Researcher: The target is an ArsC/Spx/MgsR family protein from Lactococcus petauri: MIKIYYRRQCHSSKQAIQWLKKHEIPFELITINKLPKEELLRLLPLTDRGFNTFLRRPGKDGGDIQFLTTKLMGLKYNDAVEFLHKTPQLLKTPLIVEEDKFFIGYNNEEIRQFIPSVQRQRKLW

The starting binder is a nanobody, numbered sequentially along its chain: QVQLQESGGGLVQAGGSLRLSCAVSGITFSDADMYWYRQAPGKQRELVAIIFDDGTDAYADSAKGRFTISRDNTKNTVYLQMDNLKPEDTAVYYCNAEYQGGDYWGQGTQVTVSS

Modelled complex:
């Protein structure tokens, strides 16, 4: 079952939800503030960039995201995971997860990895 | 002036059905993304369902298979059909509109499901 962790007023989240519905791909819709700590712990080792894979880019103007990201980067691993779990505004959305596959954001090519194998074979790009 | 007015709440027995309505004024409704949220006493407000401006819908896990969101752009109204209601569905249900970066909320309608 595909899980999509989304945020309100996030255009990429809207695009991903619309794409999944258009392709008739079932998914579980979850707000980003309900991302389990265990899911973070499971996903972090699957990327070489660690926390940076999951973090929103600080705005050019700075603000709360930049301040909170700086605090996060000063923490030891387990404390950083706990901090990120409690501070979901730092997380980039959408986070799309199926077993060992995941993707963050909306990308027309990368989101295709969630098309079932039978459906991909029929389209024969 | 943007107004969202919910209606259709009430008391219902478990297993029963209710249809919530939310009438919207003060925006171009066909361009708005519409949401239903709910809040039980002592709990955080939680998403129930989304219907985007293009009619695409999505549901929270707790609502999937039992609730249906819909919209009628000629009446500027979004609906939530709630079937097979459970006591756990007891909450105040809120209509919410996202329009041109704005975030607008109704006052809520009480839904109470008795066992």
């Amino acid at each position: 079952m595909i899980k999509i962790y989304y945020r309100r007023q996030c255009h990429s989240s809207k695009q991903a939800i619309q794409w999944l519905k258009k392709h008739e791909i079932p998914f579980e819709l979850i707000t980003i503030n309900k991302l389990p700590k265990e899911e973070l712990l499971r996903l972090l080792p699957l990327t070489d960039r660690g926390f940076n894979t999951f973090l929103r880019r600080p705005g050019k103007d700075g603000g709360d995201i930049q301040f909170l990201t700086t605090k996060l980067m000063g923490l030891k691993y387990n404390d950083a995971v706990e901090f990120l779990h409690k501070t979901p505004q730092l997380l980039k959305t959408p986070l799309i997860v199926e077993e060992d596959k995941f993707f963050i954001g909306y990308n027309n090519e990368e989101i295709r990895q969630f098309i079932p194998s039978v459906q991909r074979q029929r389209k024969l790009w | 002036q943007v107004q969202l007015q919910e209606s259709g709440g009430g008391l219902v027995q478990a297993g029963g059905s209710l249809r919530l309505s939310c009438a919207v004024s003060g925006i171009t409704f066909s361009d708005a993304d519409m949401y239903w949220y709910r809040q039980a006493p002592g709990k955080q407000r939680e998403l129930v369902a989304i219907i985007f401006d293009d009619g695409t819908d999505a549901y929270a896990d707790s609502a999937k298979g039992r609730f249906t969101i819909s919209r009628d752009n000629t009446k500027n109204t979004v609906y939530l059909q709630m079937d097979n209601l459970k006591p756990e569905d007891t909450a105040v249900y809120y209509c919410n509109a996202e329009y041109q970066g704005g975030d607008y909320w109704g006052q809520g309608t009480q839904v109470t499901v008795s066992s």

Where does it sit?

Modeller: Across the target's helical Lys14, Ile17, Gln18 and Lys21, strand residues Tyr6 and Leu29, and loop residues Arg8, Gln9 and Phe27. All structures and binding effects here come from prediction, not laboratory testing. Each trial makes swaps in the incumbent, the best binder so far.

Researcher: F52Q replaces a CDR2 ring lying against target Lys14, Ile17 and Gln18. Stronger or weaker?

Modeller: Much weaker, by prediction, with no reliable pose. Polar glutamine probably cannot replace the ring's broad nonpolar surface.

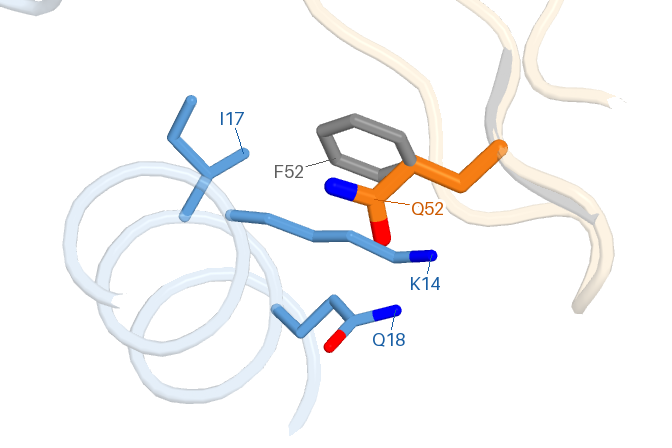
F52Q overlaid on the earlier pose by target Lys14, Ile17 and Gln18, with the old side chain gray, the new orange and the target blue. Dashes in these pictures mark polar contacts in a single prediction; the description keeps to bonds found in a majority of the models.

Researcher: Would F52L, D57T and G102K raise or lower binding? Besides that ring, they replace CDR2's Asp57, salt-bridged to target Lys21, and CDR3's Gly102, which grazes target Gln9.

Modeller: Lower it sharply, most likely. The binder's placement becomes uncertain. Losing the ring or the charge pair could explain it, but the swaps aren't separated.

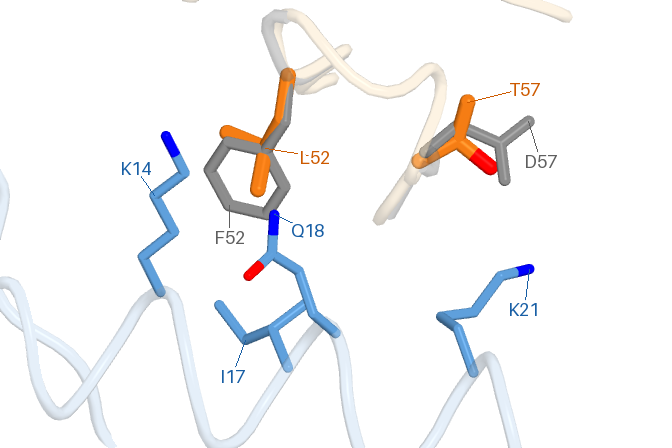
F52L and D57T overlaid on the earlier pose near target Lys14, Ile17, Gln18 and Lys21.

Researcher: Suppose CDR3 has E98D and G102N. Glu98 rests on target Gln9 and hydrogen-bonds to its backbone, while Gly102 only brushes it. A poorer binder?

Modeller: No, a better one in the model, and the new incumbent. Binder Asp98 and Asp103 both hydrogen-bond to Gln9, while Asn102 hardly touches it. The shorter acid may fit this loop better, though the swaps share the credit.

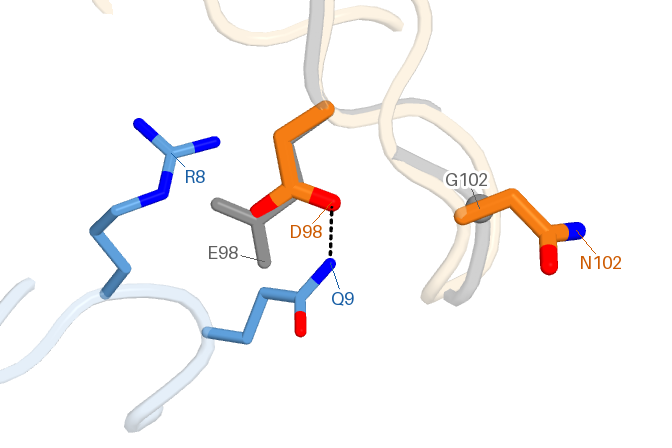
E98D and G102N beside target Arg8 and Gln9.

Researcher: Gain, loss or no change from G55K, D57S and D98E? CDR2's Gly55 has no steady contact, Asp57 holds target Lys21 by salt bridge and backbone hydrogen bond, and Asp98 bonds to target Gln9.

Modeller: A large predicted loss. Lys55 finds no lasting partner, Ser57 only skims Lys21, and Glu98 returns to Gln9's backbone. The missing salt bridge is a plausible cause, though not isolated.

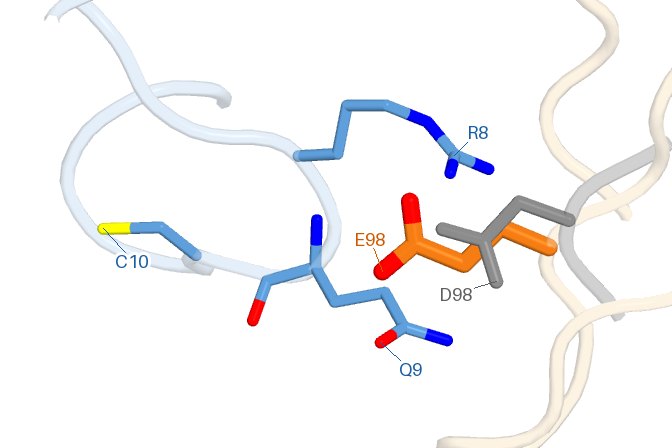
D98E with target Arg8, Gln9 and Cys10.

Researcher: CDR3's Asn96 hydrogen-bonds to target Arg8. Could N96T give a tighter hold?

Modeller: Yes, a far tighter predicted hold, so it is carried forward. Thr96 keeps the bond and also packs against Arg8. Binder Asp98 gains packing and a salt bridge there, while Asp103 loses its bridge and Tyr37 its hydrogen bond. The backbone bond to target Gln9 passes from binder Gly101 to Asn102. Threonine's hydroxyl and methyl seem to seat the arginine better.

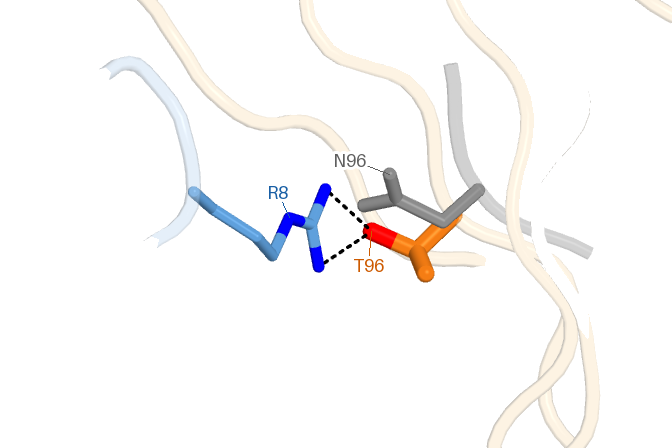
N96T next to target Arg8.

Researcher: F52L with G101T changes the ring on the target helix and a CDR3 glycine grazing target Gln9. Stronger or weaker than the incumbent?

Modeller: Predicted to be much weaker. Leu52 misses target Ile17, and binder Ile50 trades target Tyr6 for it. Thr101's backbone bonds to Gln9, but binder Asp98 loses its bond there. Leucine may be too small, although either swap could contribute.

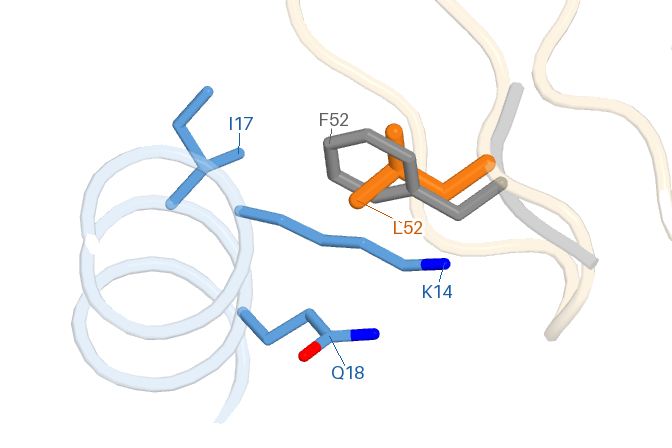
F52L against target Lys14, Ile17 and Gln18.

Researcher: Would Y59W and A97Y raise or lower binding? CDR2's Tyr59 just brushes target Leu29, and CDR3's Ala97 target Arg8.

Modeller: Lower it greatly, the model suggests. Both new rings make only glancing contact, and binder Lys64 loses a hydrogen bond to target Phe27's backbone. The contacts hardly explain so large a drop.

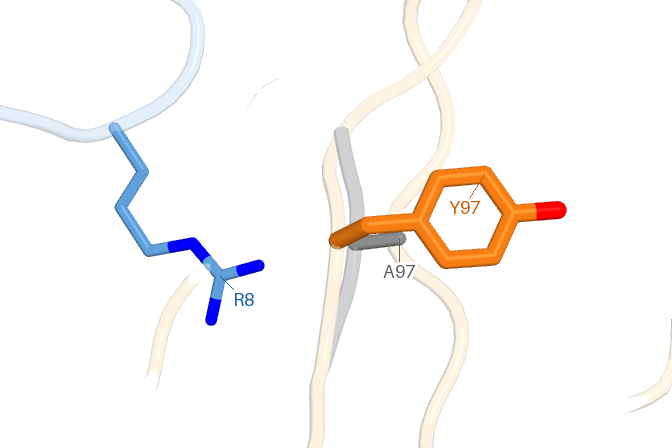
A97Y near target Arg8.

Researcher: Suppose we have Y35N, I50L and D103A. CDR1's Tyr35 leans on target Arg8, CDR2's Ile50 covers target Tyr6 and Leu29, and CDR3's Asp103 now skims target Arg8 and Gln9. A poorer binder?

Modeller: No, a better one is expected, and all three stay. Leu50 keeps the same partners, Asn35 and Ala103 make little contact, and binder framework Leu47 now reaches target Thr31. The nonpolar surfaces may fit more closely, but no single swap can be credited.

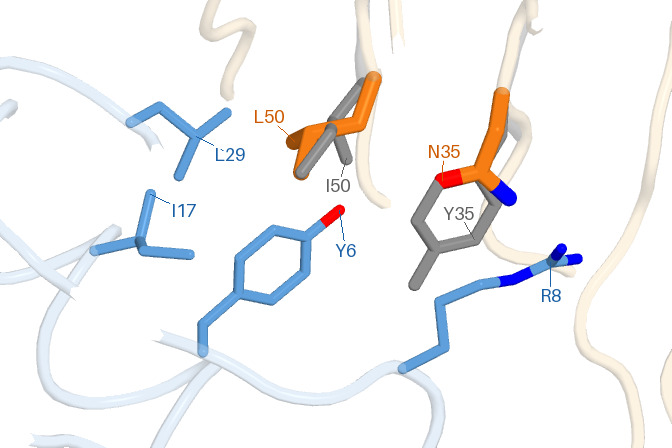
I50L and Y35N among target Tyr6, Arg8, Ile17 and Leu29.

Researcher: Ala103 scarcely meets target Arg8 and Gln9. Gain, loss or no change from A103P?

Modeller: No real change predicted, so the incumbent stays. Proline is equally peripheral, which probably explains the tolerance.

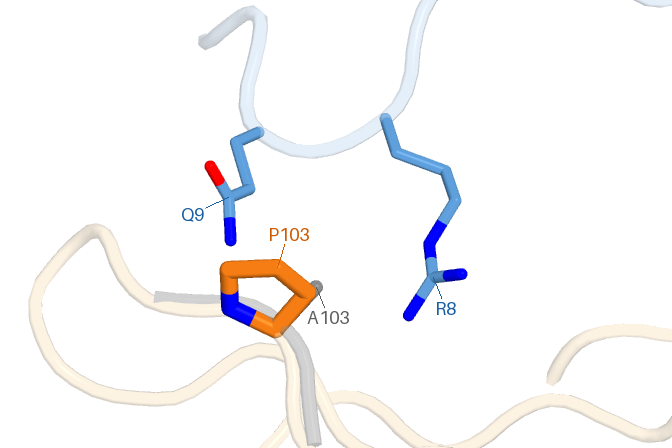
A103P near target Arg8 and Gln9.

Researcher: Could D98Y with A103I tighten the hold? Asp98 pairs with target Arg8 and bonds to target Gln9, while Ala103 grazes both.

Modeller: No, the modelled hold is far looser, without a dependable pose. Tyrosine adds bulk and removes the charge facing Arg8, a likely cause, though Ile103 may contribute.

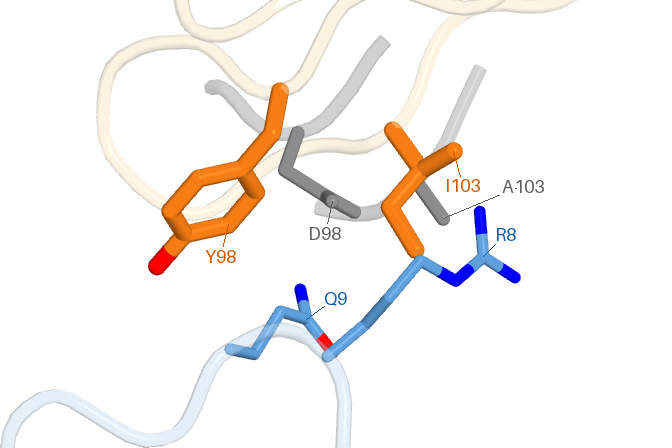
D98Y and A103I beside target Arg8 and Gln9.

Researcher: CDR2's Asp54 hydrogen-bonds to target Gln18. Is D54L stronger or weaker?

Modeller: Neither, about on par in the prediction, and it isn't kept. Leu54 makes no steady contact. The lost bond seems worth little, perhaps because water can satisfy Gln18 equally well.

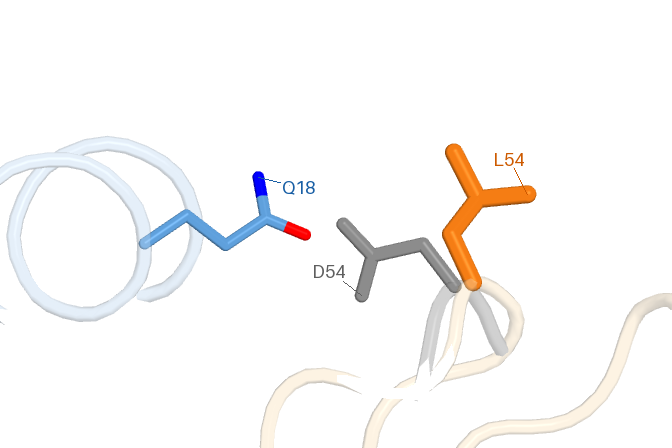
D54L by target Gln18.

Researcher: Would L50Q and T96D raise or lower binding? Leu50 covers target Tyr6 and Leu29, and Thr96 bonds to and packs against target Arg8.

Modeller: Lower it steeply, most likely, with no trustworthy pose. Glutamine puts a polar group on a nonpolar patch, and aspartate lacks threonine's methyl, despite complementing the arginine's charge. Either could be responsible.

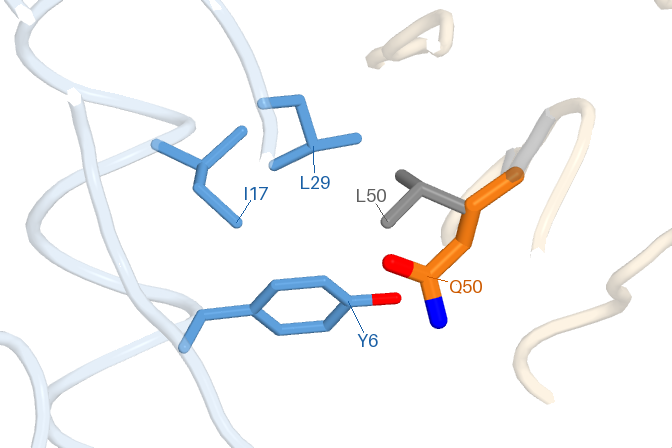
L50Q overlaid on the earlier pose near target Tyr6, Ile17 and Leu29.

Researcher: Suppose N35Y, T96N and N102K are present. Asn35 skims target Tyr6 and Arg8, Thr96 holds Arg8, and Asn102's backbone bonds to target Gln9. A poorer binder?

Modeller: Yes, a far poorer one by prediction, and its position is unresolved. Undoing the helpful threonine probably matters, and lysine brings positive charge near Arg8, but their effects can't be separated from the tyrosine's.

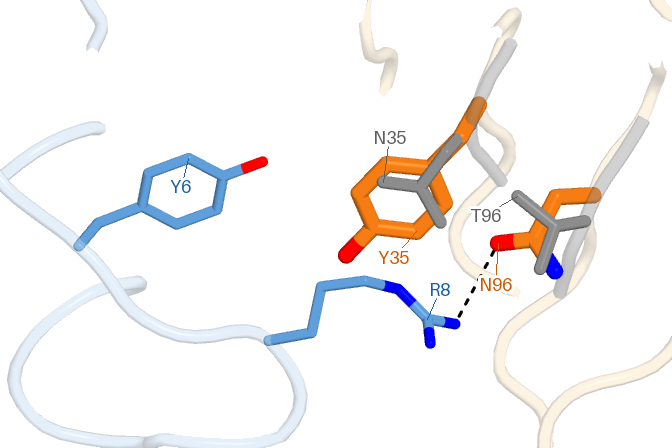
N35Y and T96N with target Tyr6 and Arg8.

Researcher: Gain, loss or no change from N35E, where the asparagine only brushes target Tyr6 and Arg8?

Modeller: No change to speak of in predicted binding, so Asn35 stays. Glu35 packs against Arg8 and forms a salt bridge, but binder Tyr37 loses its packing there. The two may cancel, particularly as binder Asp98 already supplies a countercharge.

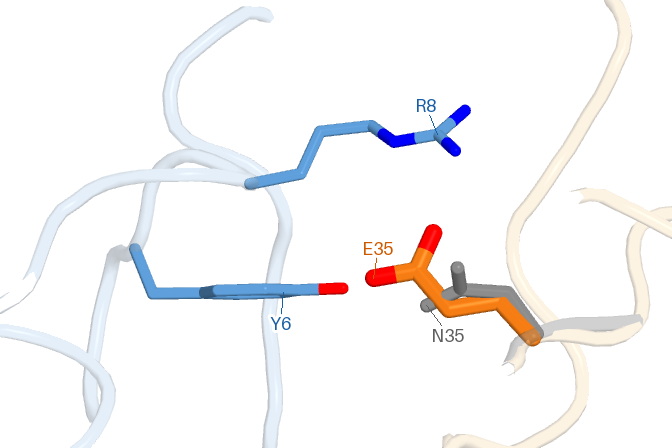
N35E beside target Tyr6 and Arg8.

Researcher: Phe52 still lies on target Lys14, Ile17 and Gln18. Could F52M give a tighter hold?

Modeller: No, a much looser one is expected. Methionine touches the same residues, so the contacts alone don't explain it. A flat, rigid ring probably fits this helix better than a flexible chain does.

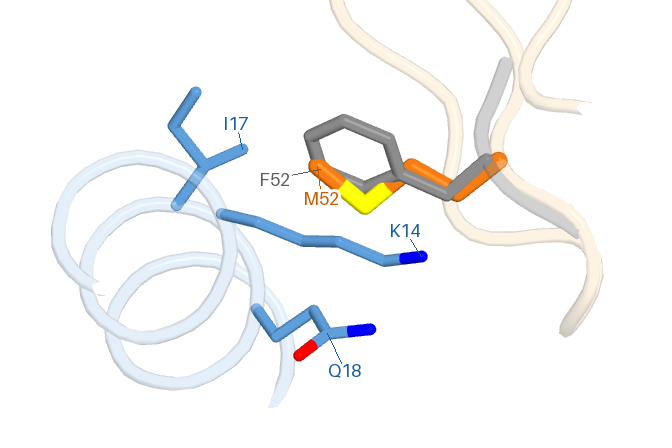
F52M against target Lys14, Ile17 and Gln18.

Researcher: D57V replaces the aspartate that salt-bridges and backbone-bonds to target Lys21. Stronger or weaker?

Modeller: Far weaker in the model, which finds no convincing pose. Valine cannot pair with lysine, and the earlier threonine and serine variants also lacked that charge, so the salt bridge looks important.

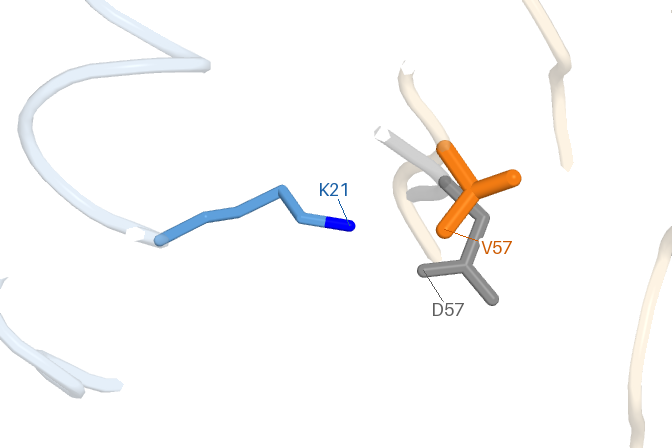
D57V next to target Lys21.

Researcher: Would D98W raise or lower binding? Asp98 packs against target Arg8 and Gln9, with a salt bridge to the first and a hydrogen bond to the second.

Modeller: Lower it heavily, most likely, and the pose is again uncertain. Like tyrosine, tryptophan is bulky and uncharged where a compact acid seems to fit.

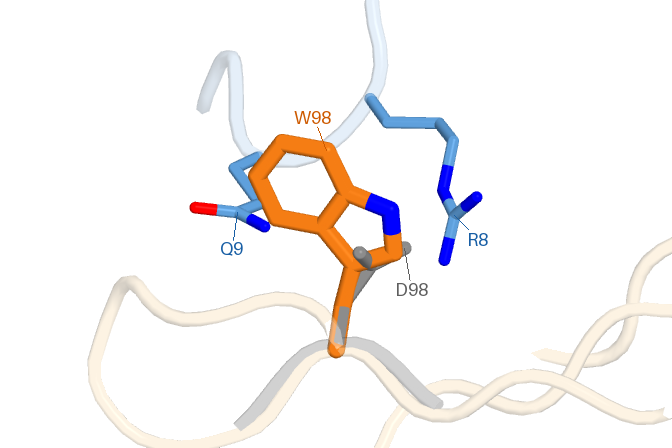
D98W overlaid on the earlier pose by target Arg8 and Gln9.

Researcher: Which design comes out best?

Modeller: The one carrying Y35N, I50L, N96T, E98D, G102N and D103A. It has a confident modelled interface and is predicted to bind far better than the start: QVQLQESGGGLVQAGGSLRLSCAVSGITFSDADMNWYRQAPGKQRELVALIFDDGTDAYADSAKGRFTISRDNTKNTVYLQMDNLKPEDTAVYYCTADYQGNAYWGQGTQVTVSS

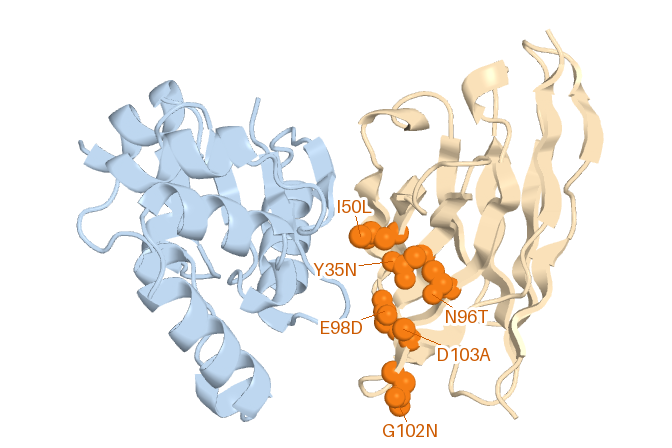
The final complex, with the target pale blue, the binder pale orange and side chains differing from the start as orange spheres.

Researcher: So what does this target want from a binder?

Modeller: The predictions favor an aromatic ring, Phe52, on the target's helix, and an acid, Asp57, opposite its Lys21. At the target's Arg8 and Gln9, they favor compact polar side chains: binder Thr96, the clearest single gain, and Asp98. The best design also covers target Tyr6 and Leu29 with nonpolar Leu47 and Leu50, and pairs Asp33 and Asp53 with target Lys14, though none of these is tested alone.

Binder positions 35, 54 and 103 tolerate the single swaps tried, and an extra salt bridge to Arg8 brings no predicted benefit. The predictions argue against replacing the ring at 52, removing the charge at 57 or putting bulky aromatics at 98. Less certainly, they also disfavor a polar residue at 50 and enlarging 59 and 97 together.